User: What is the target, and where is its binding site?

Expert: It is a DUF3717 domain-containing protein from the Burkholderia cepacia complex, possibly just one domain of it. The site is a largely helical surface with an adjoining loop, mixing hydrophobic and charged side chains. The structures and binding changes discussed here are computer predictions, not measurements.

User: Here is the target sequence: MEYTLTDIENAINFWRNKQDSGEDFKLCKPARALAEPYTLMFMNRRERIRADELTLEQQAAMDGARKPPG

And here is the starting design, a 77-residue minibinder: SFRLLYKRLVEKLIEYLKENGIEVSEEIIEALKNPKSSSKEVVELIEKQGLHNSRLKLAIIVFVEVIHDIKKEEEEQ

Predicted starting complex, target first:
Amino acid sequence: MEYTLTDIENAINFWRNKQDSGEDFKLCKPARALAEPYTLMFMNRRERIRADELTLEQQAAMDGARKPPG
Amino acid sequence: SFRLLYKRLVEKLIEYLKENGIEVSEEIIEALKNPKSSSKEVVELIEKQGLHNSRLKLAIIVFVEVIHDIKKEEEEQ
Repeated sequence: MEYTLTDIENAINFWRNKQDSGEDFKLCKPARALAEPYTLMFMNRRERIRADELTLEQQAAMDGARKPPG
Repeated sequence: SFRLLYKRLVEKLIEYLKENGIEVSEEIIEALKNPKSSSKEVVELIEKQGLHNSRLKLAIIVFVEVIHDIKKEEEEQ
């Protein structure tokens, strides 16, 4: 299973929408966990990352970041 | 262990801002280097220049938080 950079971006934004605003734009724990693969993919111009390259915490953050129900 | 990554992150963010038409002032550079600056303060400095790109905003928030975390750990050592 692979995720695109856009998939990572969407997951980070999902978690940002659930956190309390006003903590100096600090990322909540699941969003911060995804910041690592995001920055590495961005810096190395990677468009895709395999799910098995993620830590368990990062994979859980991706699993929990689902499209909101309509 | 992020020391090489820190320098590359700062350089990459500056390149990305310039590619998107953002002027990278000395004030922005100093805020990136100062771990006591919040990511909100850095974002606000950049947004004053007319930032209206949501992908750019996300990149700034994420990169700045990682950069500041690395710098904070160095100062606590």

How do they meet?

Expert: The binder's helix 1 lies against target T39, F42 and M43, and its helix 3 meets F25 in the target loop. Helix 4 runs across target I12, A35 and Y38, with salt bridges from binder R55 to target E9 and from binder D69 to target R32. Each round makes substitutions in the parent, the best design so far, and is compared with it.

User: What does L5I do, in helix 1?

Expert: Predicted affinity stays about the same. Binder L5 rests against target M43, whereas isoleucine, which branches closer to the backbone, makes no lasting contact. That contact seems dispensable, and the parent stays.

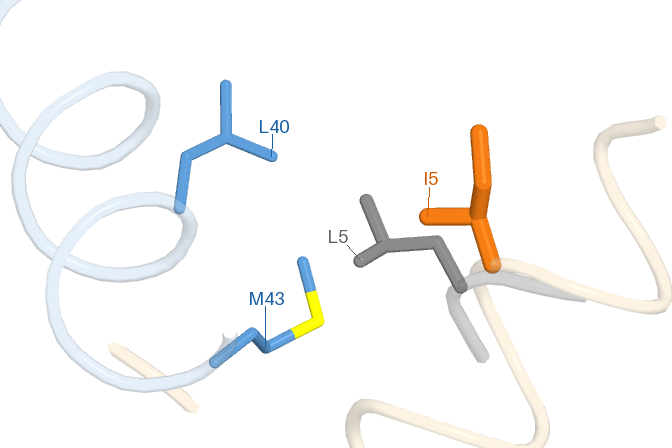
Binder L5I near target L40 and M43, with the old side chain gray, the new one orange and target residues blue. These views use one predicted model apiece and draw its polar contacts as dashes; a bond that most other predictions lack is treated as absent in the text.

User: What about L9V in helix 1, K40I in helix 3 and A59L in helix 4?

Expert: Predicted affinity decreases, so none is kept. Binder V9 still meets target T39 and M43, and I40 still meets target F25. Leucine at 59 presses against target Y38 and F42, which alanine only grazes, but binder L58 loses target N13 and binder F63 loses target Y38. The added bulk may crowd its neighbors, though the substitutions are not separated.

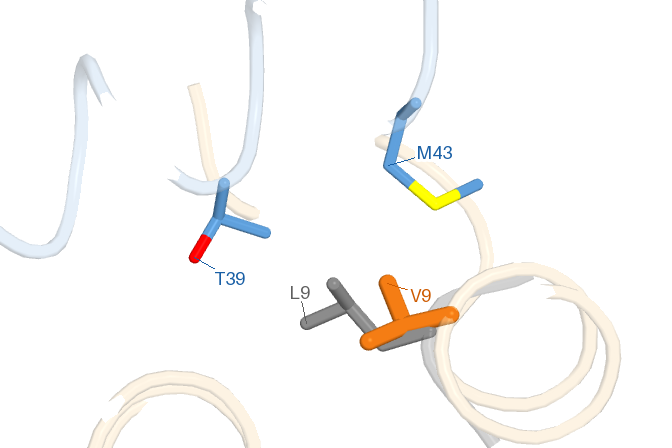
Binder L9V beside target T39 and M43.

User: Next are Y16F in helix 1, with R55S and V66D in helix 4.

Expert: Predicted affinity decreases sharply, and the parent stands. The variant cannot be placed reliably, so its contacts are unknown. In the parent, Y16 touches target F42, R55 pairs with target E9, and V66 skims target R32, A35 and T39. Serine cannot keep that salt bridge, and aspartate puts a charge near the interface, so either could contribute.

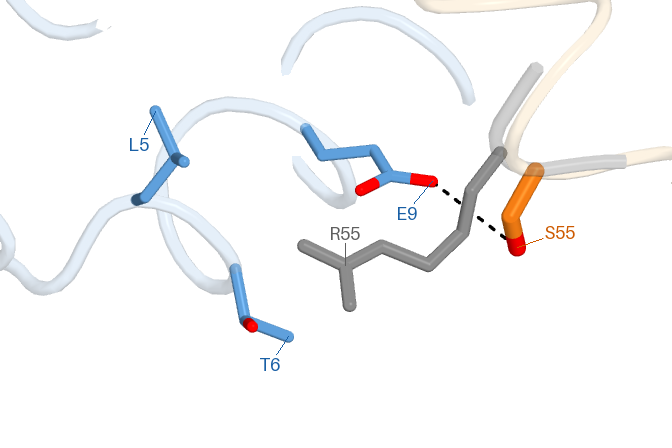
Binder R55S with target L5, T6 and E9.

User: How does L9V fare alongside K12Y and R55W?

Expert: This round decreases predicted affinity and is dropped. Binder Y12 retains lysine's contacts with target F42 and M43, hydrogen-bonds to the F42 backbone, and removes a positive charge near target R45. However, binder W55 only brushes target E9, giving up the salt bridge, V9 loses target T39, and F63 loses target Y38. New contacts elsewhere, with target R16, P37 and L40, apparently do not compensate.

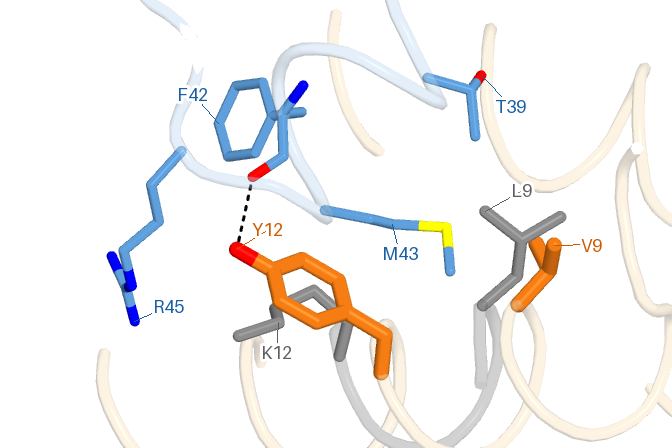
Binder K12Y and L9V with target T39, F42, M43 and R45.

User: And Y16L, with K57E and D69S in helix 4?

Expert: The result is a decrease in predicted affinity, leaving the parent in place. Binder L16 still reaches target F42, but E57 loses lysine's faint contact with target R16 and F25. Binder S69 hydrogen-bonds to target R32 where aspartate forms a salt bridge, and F63 again loses target Y38. Losing the charge pair is one plausible cause.

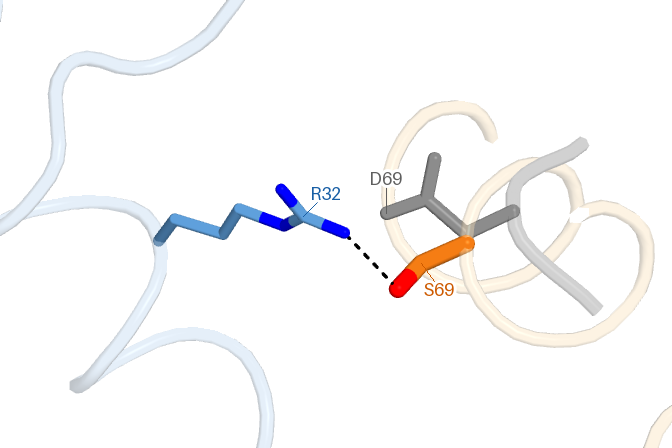
Binder D69S beside target R32.

User: What happens with V66E alone?

Expert: Predicted affinity decreases steeply, so valine stays. Its light contacts give way to a glutamate that lies against target A35 and hydrogen-bonds to the backbone of target E36. Binder R55 gains a hydrogen bond to target T6, while L58 loses target N13 and F63 loses target Y38. Partly burying a negative charge beside an acidic residue is probably costly, which also fits the round containing V66D.

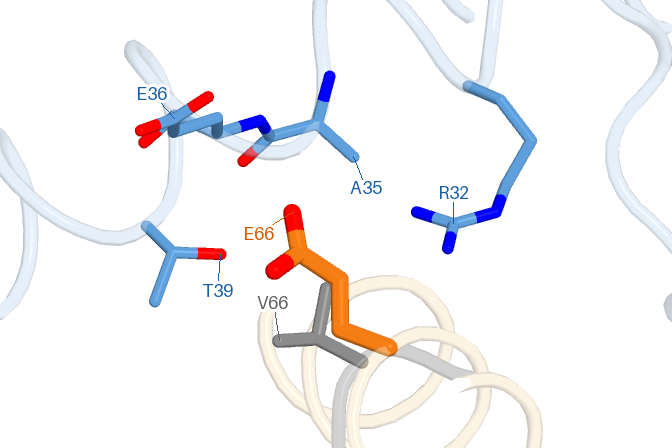
Binder V66E among target R32, A35, E36 and T39.

User: What about H52T, in a binder loop?

Expert: Predicted affinity increases, and this becomes the parent. Neither histidine nor threonine makes a lasting target contact there. A hydrogen bond appears elsewhere, between binder R8 and target N44, but the contacts do not explain how the substitution helps.

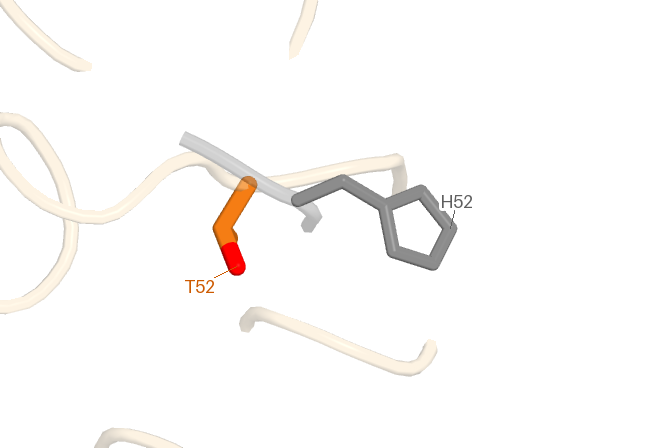
Binder H52T, with no target residue close enough to draw.

User: Now K40R, with I61F and F63Y in helix 4?

Expert: There is a large decrease in predicted affinity, and all three are discarded. No dependable bound arrangement emerges. In the parent, K40 lies against target D24 and F25, with a backbone hydrogen bond to D24. Binder I61 meets target F25 and L27, and F63 nestles against target Y38, T39 and F42. A bulkier ring at 61 or an added hydroxyl at 63 might not fit these hydrophobic surfaces, but neither is tested alone.

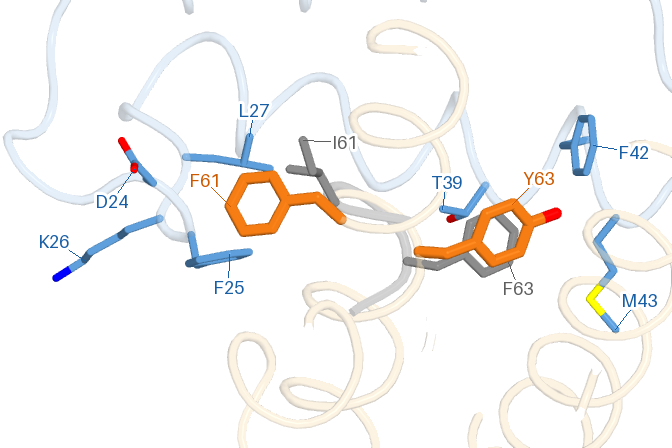
Binder I61F and F63Y with target D24, F25, K26, L27, T39, F42 and M43.

User: What do K12F, E65N and V66Y do together?

Expert: They increase predicted affinity and are all carried forward. Binder F12 keeps the contacts with target F42 and M43 without lysine's like charge near target R45. At binder 65, asparagine gives up glutamate's salt bridge to target K26 but keeps the hydrogen bond to the target L27 backbone, adding others to the F25 backbone and R32.

Binder Y66 spreads over target A35, E36, T39 and L40 and hydrogen-bonds to E36. An uncharged ring plausibly suits this patch better than glutamate, though the credit belongs to the set. Meanwhile, binder L5, R8 and L9 lose contacts with target M43, N44 and T39, respectively.

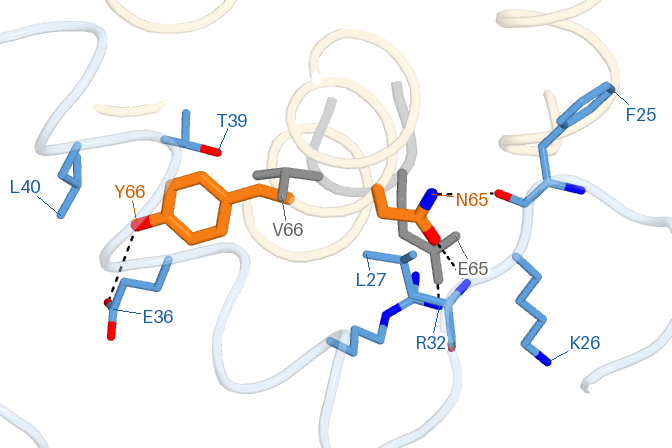
Binder E65N and V66Y with target F25, K26, L27, R32, E36, T39 and L40.

User: How about F63I by itself?

Expert: Predicted affinity decreases, and phenylalanine is retained. Isoleucine still touches target T39 and F42 but no longer reaches Y38. Hydrophobic character alone seems insufficient here, perhaps because the flat ring is needed to span both target aromatics.

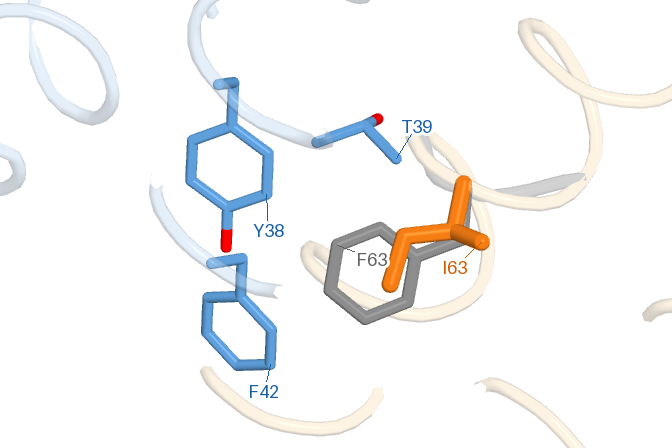
Binder F63I against target Y38, T39 and F42.

User: What of S25T in a loop, V43M in helix 3 and V62I in helix 4?

Expert: An increase in predicted affinity makes this the new parent. Binder 25 stays away from the target, binder M43 meets target F25 as valine does, and binder I62 keeps target I12, A35 and Y38. Slightly larger hydrophobic side chains may fill the same spaces more snugly, but the unchanged partners leave the cause open.

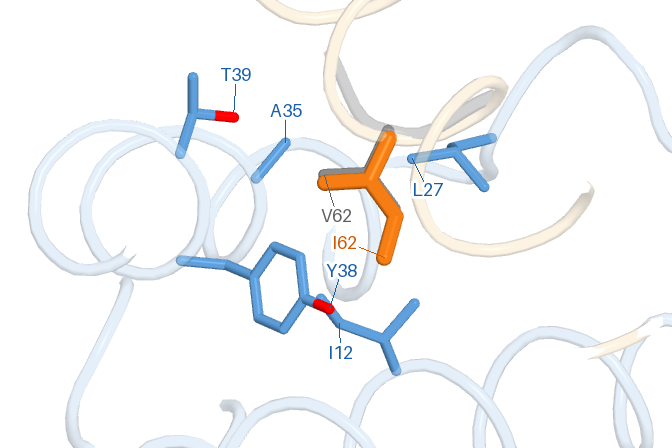
Binder V62I among target I12, L27, A35, Y38 and T39.

User: And L56V, in helix 4?

Expert: Predicted affinity is essentially unchanged, so the parent remains. Neither side chain has a persistent target contact, which may be why shortening it matters little.

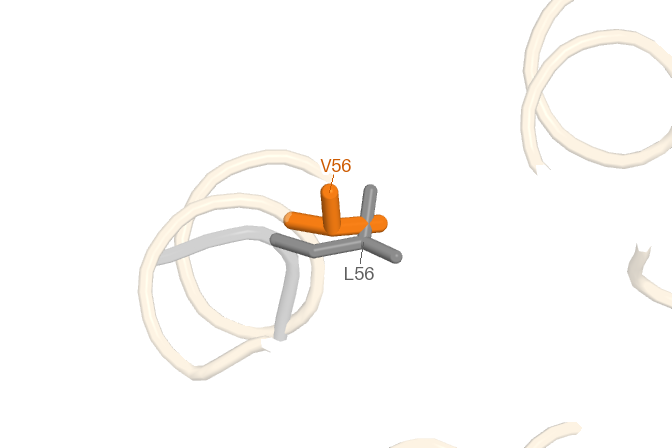
Binder L56V, with no target residue near enough to show.

User: What comes of Y16R, I62L and F63W?

Expert: Predicted affinity decreases greatly, and the set is dropped. Binder R16 trades tyrosine's contact with target F42 for a like charge near target R45. Binder L62 keeps isoleucine's partners, but W63 loses all of phenylalanine's. The binder shifts, with its M43 and E47 leaving target F25 and its I61 leaving target L27, while its S39 and R55 find new contacts. Charge repulsion and an oversized ring are both plausible causes.

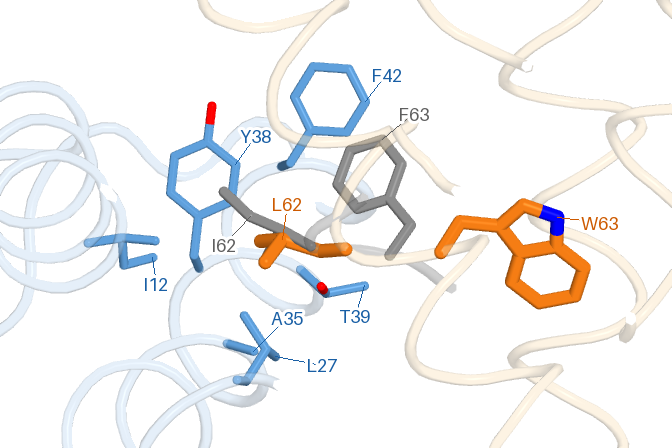
Binder I62L and F63W with target I12, L27, A35, Y38, T39 and F42.

User: What does Y16F do on its own?

Expert: It leaves predicted affinity about level, and the parent keeps tyrosine. Both rings lie against target F42, so the hydroxyl seems unnecessary. This suggests that R55S or V66D drives the earlier loss involving Y16F, although that round has a different parent.

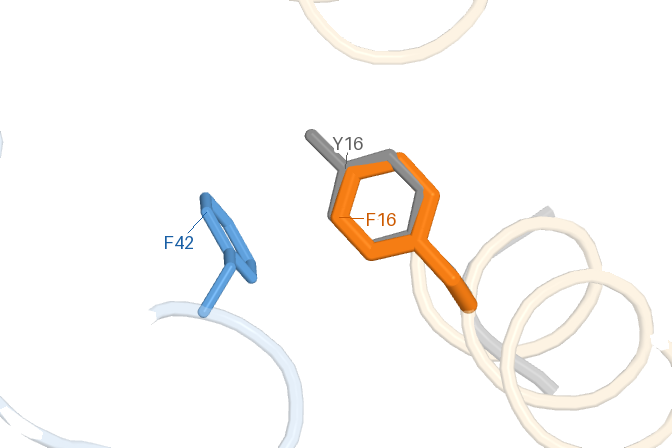
Binder Y16F beside target F42.

User: How about S39P in helix 3, with A59P and K72R in helix 4?

Expert: Predicted affinity decreases, and none is adopted. Binder 39 only grazes target F25 before and after, and binder 72 stays clear of the target. Binder 59 moves from brushing target Y38 to resting against F42. Proline lacks the backbone hydrogen that a helix normally uses, so it may distort helix 4.

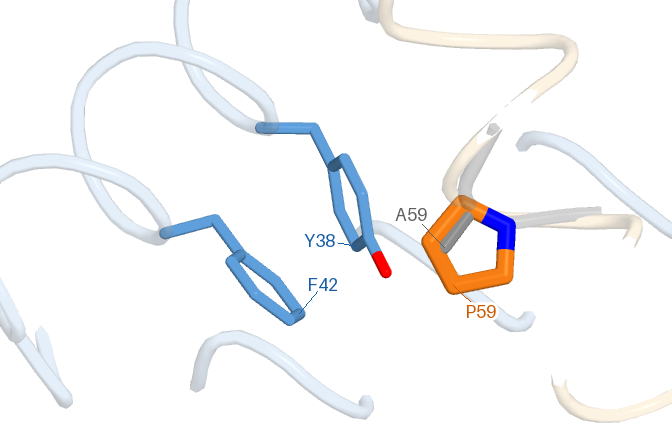
Binder A59P near target Y38 and F42.

User: And S39P with K33E in helix 2 and N34D in a loop?

Expert: No clear change in predicted affinity follows, so the parent holds. Binder 33 and 34 make no lasting target contact in either form, and P39 again skims target F25. Proline appears tolerated there, which points toward A59P as the likelier problem in the previous round, without proving it.

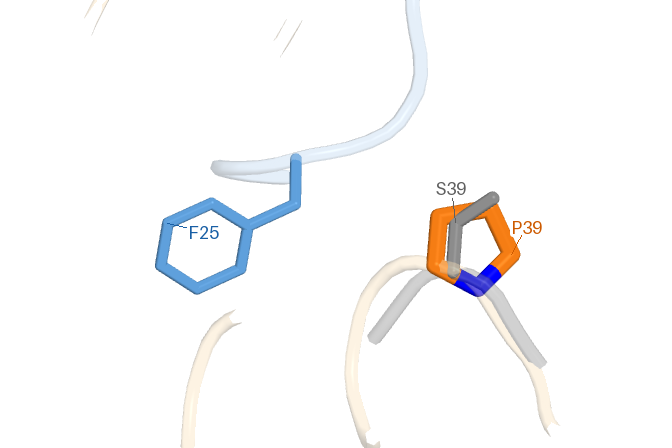
Binder S39P near target F25.

User: Which design is best overall?

Expert: It carries K12F, S25T, V43M, H52T, V62I, E65N and V66Y. Its predicted affinity is far above the starting design's, and its interface is modelled with confidence.

Its sequence is: SFRLLYKRLVEFLIEYLKENGIEVTEEIIEALKNPKSSSKEVMELIEKQGLTNSRLKLAIIIFVNYIHDIKKEEEEQ

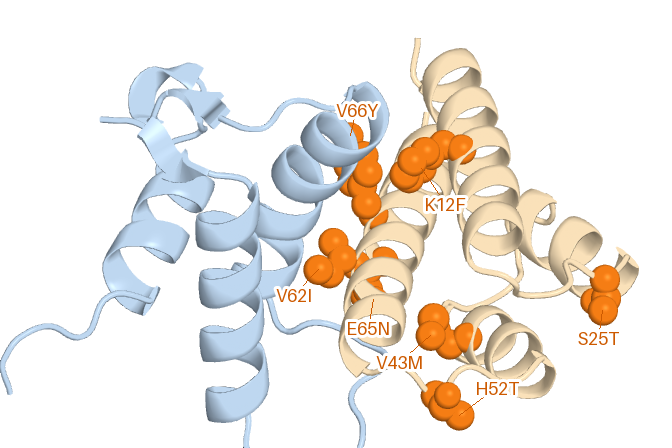
The final complex, with the target pale blue, the binder pale orange and side chains that differ from the start as orange spheres.

User: What does this target want from a binder?

Expert: The predictions favor a hydrophobic core along binder helix 4. That means phenylalanine at 63 across target Y38, T39 and F42, isoleucine at 62 against target I12, A35 and Y38, and isoleucine at 61 against target F25 and L27. Binder helix 1 adds rings at 12 and 16 against target F42, and binder M43 helps cover target F25.

Around that core, they favor binder Y66 lying over the target helix and bonding to E36, binder N65 bonding to the target loop's backbone, and binder D69 pairing with target R32. Several of these preferences come from combined substitutions and are less certain individually.

The clearest things to avoid are glutamate at binder 66 and isoleucine at 63. More tentatively, the predictions disfavor aspartate at 66, larger rings at 63, leucine or proline at 59, replacing R55, and positive charge near target R45.